# Designing a minibinder against phosphinothricin N-acetyltransferase

The target is a phosphinothricin N-acetyltransferase from Bacillota, a type of enzyme that acetylates the herbicide phosphinothricin. The binding site spans helices, strands and loops, and mixes hydrophobic side chains, charged groups and exposed backbone.

Target sequence: MEFRLAKKSDAKRLLEIYKPYVEKTAITFEYEVPTIAEFEKRIEKIGSRYPYIVAIENDKIIGYAYAGAYRERAAYDWVVELSIYLDENERQHGAGSALYQKLLTALSALNYQRAYACITYPNPASVAFHKKFGFEQIGLFPKAGYKFEQWYGIVWLERSLQTTDKVSEIKLLTDLSENELEKILAN

The starting binder, with 65 residues: MTREEVKLAVRQQIVNMDEEQLDAFFKQLRKQRKEKGLDPDDLFFVTDDEYVDVMEEMGLLKFYN

Modelled complex:
């Protein structure tokens, strides 16, 4: 299994992975699958600033994970929100664990301070998975999204990315050397 | 109950388990995932069918039909 940063040209394949979650689940609160052009714009915008990582098995992308801005105002800049999706037919490779480990390592190296995950509630397996990665539940909104003619909550989970509360200047993704990035993605 | 209401009820039942019950649930879940050729420990994406299958095996499935 190999890992690299996402490219705009990955949009079609990432949408193939994402589409079942939009149409068949409440894991995402989107109602309609984005167009390829819209997804290309998302990859480009997010990937210009944040790690956006794809997992590849047998020359095919089988999953992806990325960080994004929690909120726009400057005081939020050290806090990120994480997202991850796996090909529903490729759940035998441990790609979820590998993607999250690499994403968290990259975010820590860029001097981000905290990571948030927003998970559709209830989702006991996903919550347990995040706790295994050092997240703790910090909030529950019991009726936050409406889909499939019913209400779902969201649960917020959080972990620190550093050992101290002192912040350092956020590094640009391009400030990581190729060697540093390769070591993160290989581990 | 609709199919979606059943799925939600099963997920909520699991969330409401005490620690001993939840440990038993995840032990059974990992076992069934291994038998199905899935990664037993990569629980990021677990389907509602997987939740239902574990609850049925544990004799805890009450809401269905």
């Amino acid at each position: 299994m190999e890992f690299r940063l996402a490219k705009k040209s990955d949009a079609k394949r990432l949408l193939e992975i994402y589409k079942p979650y939009v149409e068949k689940t409440a894991i995402t609160f989107e109602y309609e699958v984005p167009t390829i052009a819209e997804f290309e714009k998302r990859i480009e915008k997010i990937g210009s600033r944040y790690p956006y990582i794809v997992a590849i098995e047998n020359d095919k992308i089988i999953g992806y994970a990325y960080a994004g801005a929690y909120r726009e105002r400057a005081a939020y800049d050290w806090v990120v929100e994480l997202s991850i999706y796996l090909d529903e037919n490729e759940r035998q490779h441990g790609a979820g664990s590998a993607l999250y480990q690499k994403l968290l390592t990259a975010l820590s190296a860029l001097n981000y301070q905290r990571a948030y995950a927003c998970i559709t509630y209830p989702n006991p397996a996903s919550v347990a998975f995040h706790k295994k990665f050092g997240f703790e539940q910090i909030g529950l909104f019991p009726k936050a999204g409406y889909k499939f003619e019913q209400w779902y909550g969201i649960v917020w989970l959080e972990r620190s990315l550093q050992t101290t509360d002192k912040v350092s200047e956020i590094k640009l993704l391009t400030d990581l050397s190729e060697n540093e990035l390769e070591k993160i993605l290989a581990n | 109950m609709t199919r979606e209401e059943v799925k939600l009820a099963v997920r909520q039942q699991i969330v409401n388990m005490d620690e001993e019950q939840l440990d038993a649930f995840f032990k059974q879940l990992r076992k069934q995932r291994k038998e199905k050729g899935l990664d037993p420990d990569d629980l990021f994406f677990v389907t509602d069918d997987e939740y239902v299958d574990v609850m049925e095996e544990m004799g805890l499935l009450k809401f269905y039909n």

All structures and binding changes here are computational predictions, and none has been checked by experiment. Each design is compared with its parent, the best design up to that point. Mutations are always in the binder.

## Design 1: Phe26→Met + Gly37→Tyr

This pair is predicted to weaken binding greatly. In the parent, Phe26 in helix 2 rests against the target's Ala125 and Ala128, while loop residue Gly37 grazes its Gln92. The mutant has no reliable modelled pose. Losing either the flat ring or glycine's backbone freedom could be responsible.

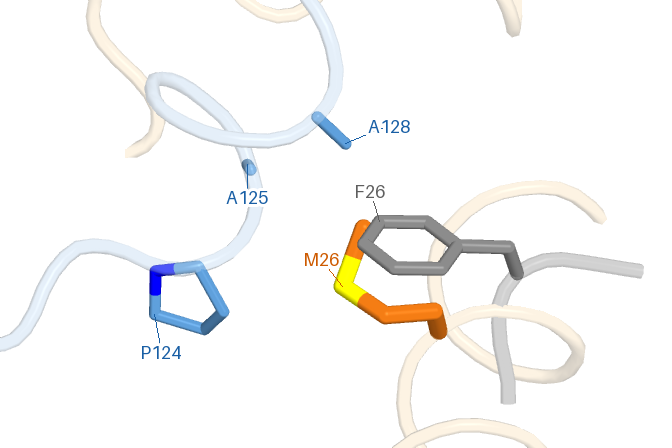
Phe26→Met near the target's Pro124, Ala125 and Ala128, with the old side chain gray, the new one orange and target residues blue. Dashes in these pictures mark polar contacts in a single prediction; some don't hold up in repeat predictions, and the text doesn't count them.

## Design 2: Leu8→Gln + Glu50→Asp

Predicted binding is sharply reduced, and the binder cannot be placed with confidence. Leu8 in helix 1 had covered the target's Pro122 and Tyr152, and Glu50 in helix 3 had formed a salt bridge with its Arg91. Glutamine is more polar and aspartate has less reach, so either may contribute.

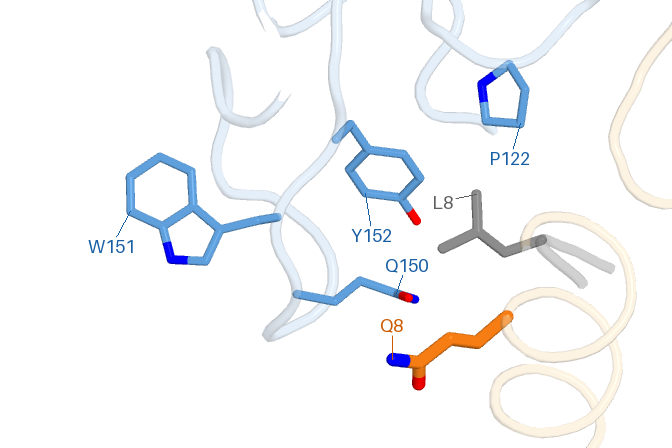
Leu8→Gln beside the target's Pro122 and Tyr152.

## Design 3: Glu4→Ser + Tyr51→Val

These mutations are expected to hurt badly, and no dependable pose emerges. In the parent, Glu4 in helix 1 contacts the target's Phe148 and Gln150. Tyr51 in helix 3 lies against the target's Pro124 and Ala125, hydrogen-bonding to Asn123 and the Ala125 backbone. Valine's side chain cannot form such bonds, though Ser4 may share the blame.

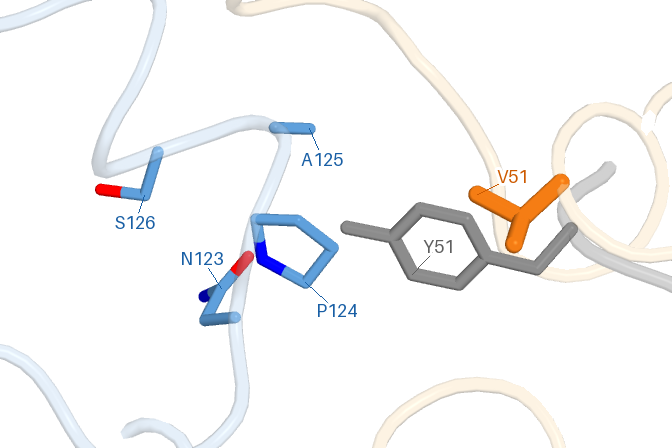
Tyr51→Val with target residues Asn123 to Ser126.

## Design 4: Leu8→Tyr

Tyrosine here is predicted to strengthen binding. Like leucine, it contacts the target's Pro122 and Tyr152, and its broad ring plausibly fits those cyclic side chains better. The binder's Arg11 also gains contact with target Pro124, while Glu4 loses a backbone hydrogen bond to target Gln150. This design becomes the parent.

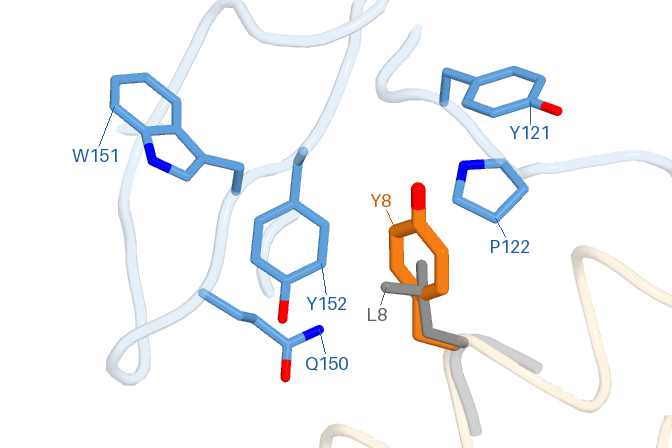
Leu8→Tyr near the target's Pro122, Trp151 and Tyr152.

## Design 5: Val15→Trp

This mutation is expected to reduce affinity. Val15 in helix 1 touches the target's Tyr121 and Pro124. Tryptophan keeps both and also reaches Asn123, Val127, Leu140 and Val155. The added contacts do not explain the loss, although the large ring may fit awkwardly. Valine stays.

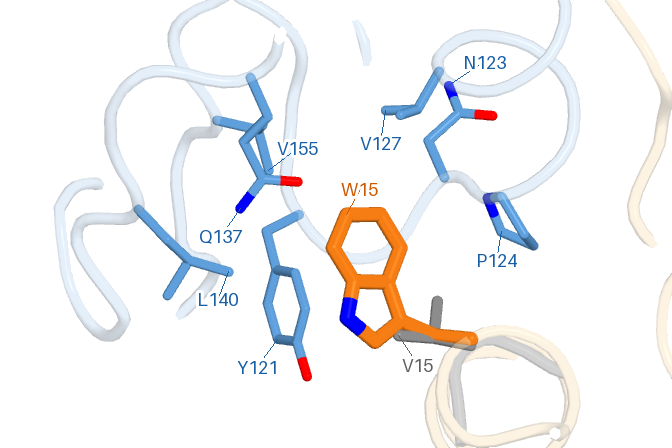
Val15→Trp among the target's Tyr121, Pro124, Val127, Leu140 and Val155.

## Design 6: Arg33→Lys + Leu43→Phe

Predicted binding is essentially unchanged. Lysine keeps a positive charge in helix 2 near the target's Arg91. In the loop, Phe43 adds target Ala125 to leucine's contact with Phe129. The binder's Phe45 gains contact with target Tyr85 and Leu86, but its Asp42 loses a hydrogen bond to the target's Ala95 backbone. Such shifts may cancel, and neither mutation is kept.

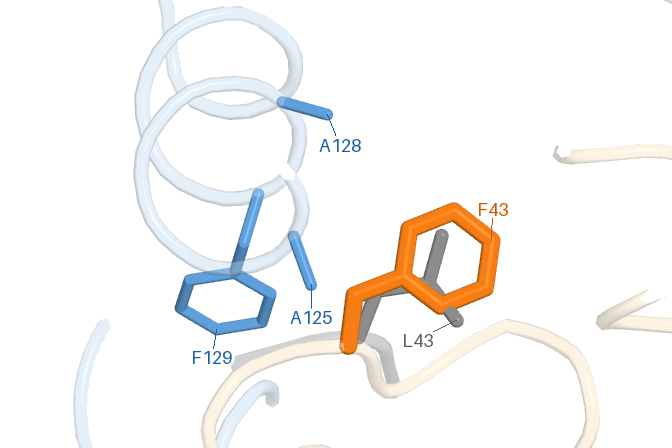
Leu43→Phe beside the target's Ala125, Ala128 and Phe129.

## Design 7: Ile14→Val + Asp41→Glu

Together these are expected to enhance affinity. Val14 in helix 1 retains isoleucine's contact with the target's Pro124. Loop residue Glu41, like aspartate, only brushes the target's Phe129 and Lys132. A longer acid could approach the lysine more easily, but the contacts here do not account for the gain. Both mutations are carried forward.

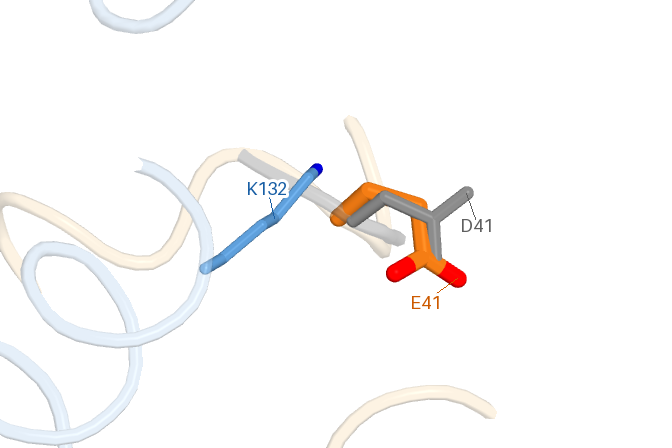
Asp41→Glu near the target's Lys132.

## Design 8: Val15→Tyr + Asp39→Gln

The combination is predicted to weaken binding severely. Tyr15 keeps valine's contacts, reaches the target's Val155 and hydrogen-bonds to its Gln137. In the loop, however, Gln39 loses aspartate's hydrogen bonds to the backbone of target Arg91 and Gly94. The binder's Asp42 also loses bonds to the target backbone at Ala95 and Ser97. The disrupted network is a likely cause, though bulk at position 15 may contribute.

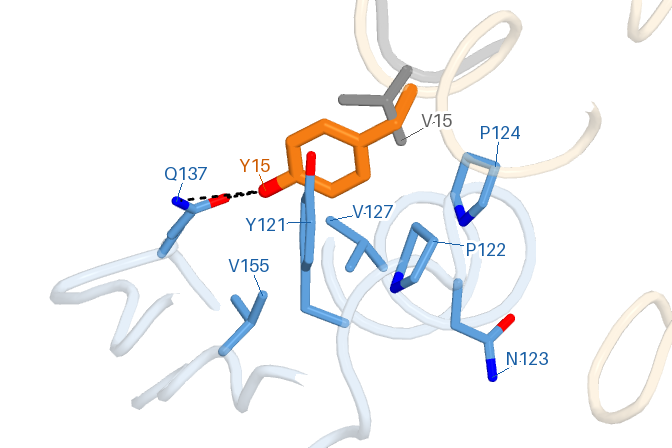
Val15→Tyr with the target's Tyr121, Pro124, Gln137 and Val155.

## Design 9: Phe44→Ile

Predicted binding is improved. Phe44, in the loop, contacts the target's Ile84, Phe129 and His130; isoleucine keeps the first two and exchanges His130 for Leu86. A compact, branched hydrophobic side chain seems to suit this nonpolar patch better than a ring. This is the new parent.

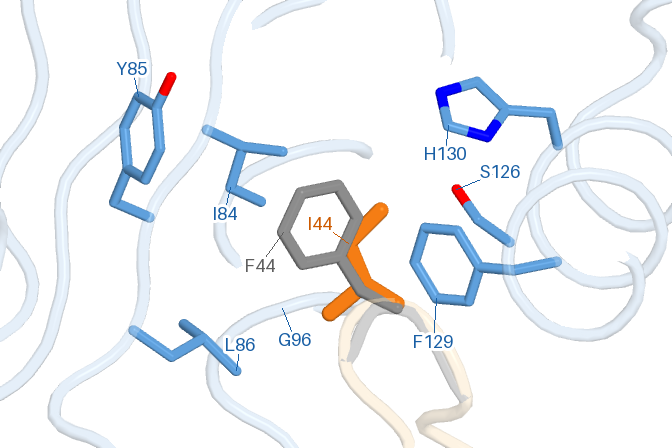
Phe44→Ile among the target's Ile84, Leu86, Phe129 and His130.

## Design 10: Gln12→Leu

Leucine leaves predicted binding about the same. Gln12 in helix 1 hydrogen-bonds to the target's Tyr121 and touches its Pro122, whereas leucine simply leans against Tyr121. Hydrophobic contact may compensate for the lost bond. The parent keeps glutamine.

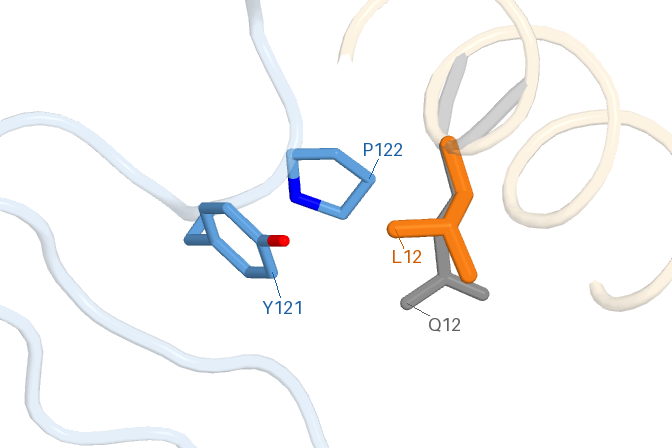
Gln12→Leu beside the target's Tyr121 and Pro122.

## Design 11: Arg33→Glu + Leu38→Ile

This pair is expected to reduce affinity substantially. Glu33 removes a like charge near the target's Arg91 but hardly contacts it. Ile38 still touches that arginine, as leucine did, while the binder's Asp42 loses a hydrogen bond to target Ser97. Isoleucine's branching may distort the loop, or the charge reversal may unsettle the binder; the contacts cannot distinguish these possibilities.

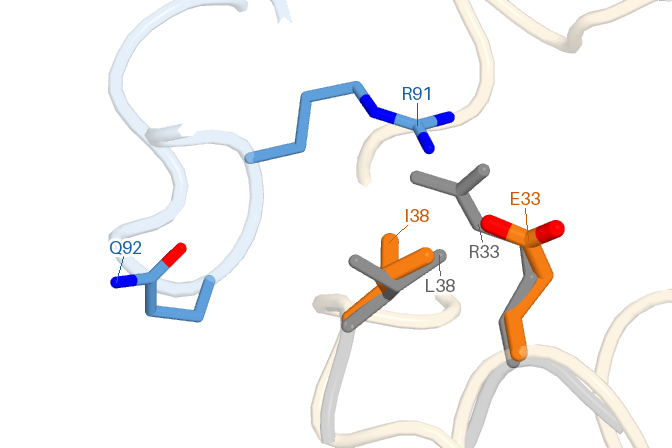
Arg33→Glu + Leu38→Ile near the target's Arg91 and Gln92.

## Design 12: Ile44→Asp + Tyr51→Phe

Predicted binding is greatly reduced, and the binder adopts a different pose. Asp44 makes no stable contact where isoleucine met the target's Ile84, Leu86 and Phe129, probably because burying a charge there is costly. Phe51 touches target Ala125 but lacks tyrosine's hydroxyl and its hydrogen bonds. Either loss could drive the shift.

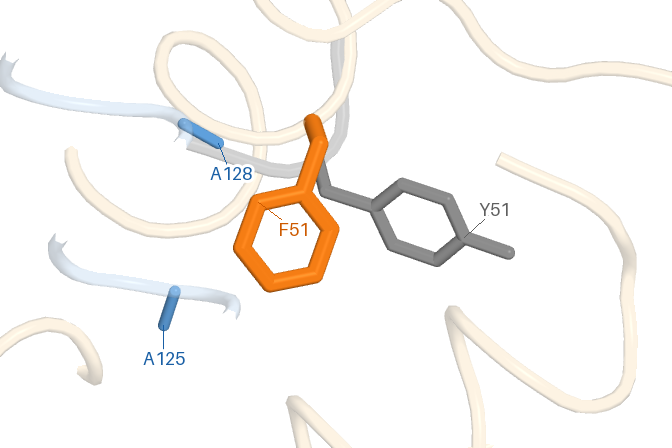
Tyr51→Phe near the target's Ala125 and Ala128, with the old binder superimposed on the new pose.

## Design 13: Phe26→Leu + Leu43→Gln

These mutations are expected to hurt considerably, leaving no trustworthy pose. In the parent, both residues contact the target's Ala125, and Phe26 also covers its Ala128. Removing a ring and adding a polar amide probably spoils this hydrophobic packing, though their separate effects are unknown.

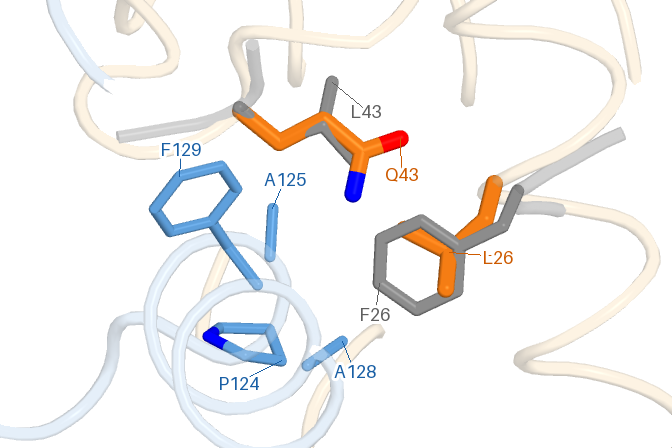
Phe26→Leu + Leu43→Gln around the target's Ala125, Ala128 and Phe129.

## Design 14: Asp39→Phe

Phenylalanine is predicted to weaken binding. It preserves the backbone hydrogen bond to the target's Arg91 and adds His93 to the contacts with Gln92 and Gly94. Helix 1 gains hydrogen bonds, but the binder's Asp42 and Phe45 lose theirs to target Ala95 and Arg91, respectively. As in design 8, this suggests that Asp39 helps organize the loop, and it is retained.

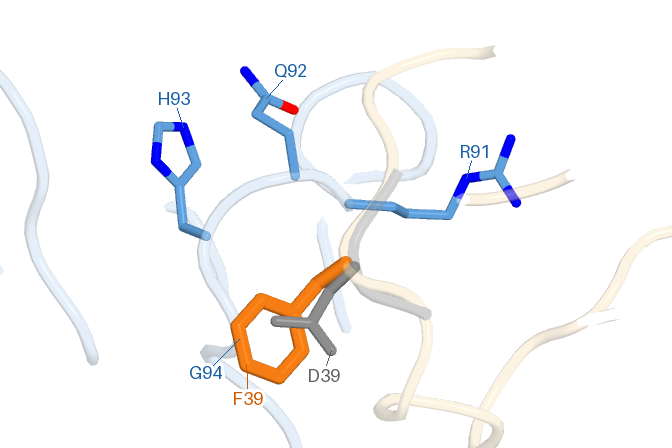
Asp39→Phe along target residues Arg91 to Gly94.

## Design 15: Glu5→Lys

No clear change in binding is predicted. Position 5 in helix 1 hydrogen-bonds to the target's Gln150 through its backbone both before and after, which may explain why its charge matters little. The parent stands.

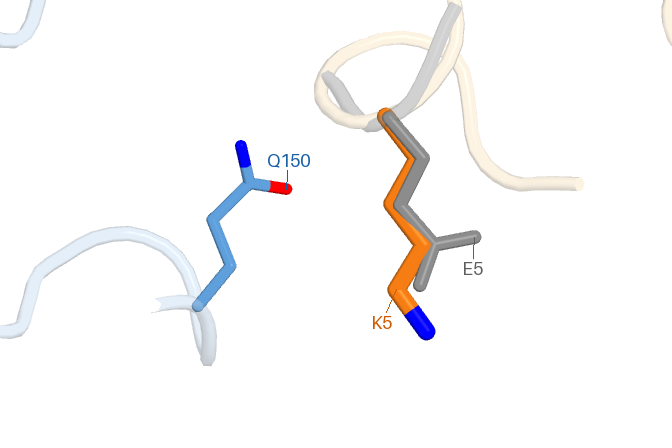
Glu5→Lys beside the target's Gln150.

## The resulting binder

Design 9 is the best overall, carrying Leu8→Tyr + Ile14→Val + Asp41→Glu + Phe44→Ile. Its predicted binding is much improved over the start. The interface is confidently modelled and, in this final model, includes a salt bridge from Glu41 to the target's Lys132.

Final sequence: MTREEVKYAVRQQVVNMDEEQLDAFFKQLRKQRKEKGLDPEDLIFVTDDEYVDVMEEMGLLKFYN

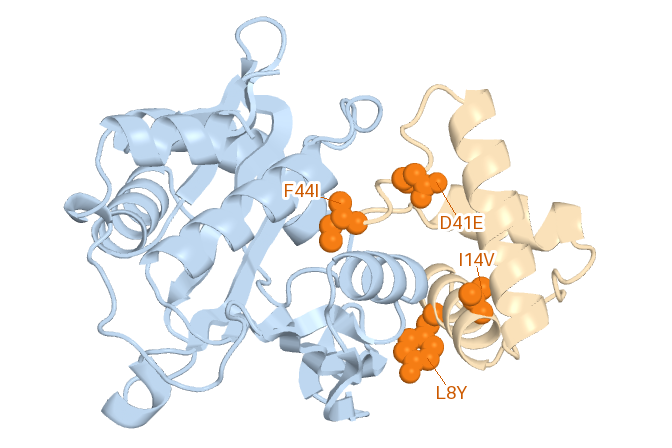
The final complex, with the target pale blue, the binder pale orange and side chains that differ from the start as orange spheres.

## What this target wants

Along binder helix 1, the predictions favor tyrosine at position 8, against the target's Pro122 and Tyr152, and small hydrophobic residues at 14 and 15, against its Pro124. Position 14 improved only alongside Glu41. Positions 5 and 12 tolerate the substitutions tried.

In the binder's loop, the models favor a branched hydrophobic residue at 44, aspartate at 39 and an intact hydrogen-bond network from Asp42 to target residues 95–97. Phe45, never mutated, makes broad hydrophobic contact.

Phe26, a hydrophobic residue at 43, and Tyr51 with its hydroxyl surround the target's Ala125, while Glu50 pairs with its Arg91. These appear worth preserving, though all were changed only in pairs.

The predictions argue against bulky rings at 15 and 39 and, less certainly, polar residues at 8, 43 and 44. Extra contacts alone do not ensure stronger predicted binding.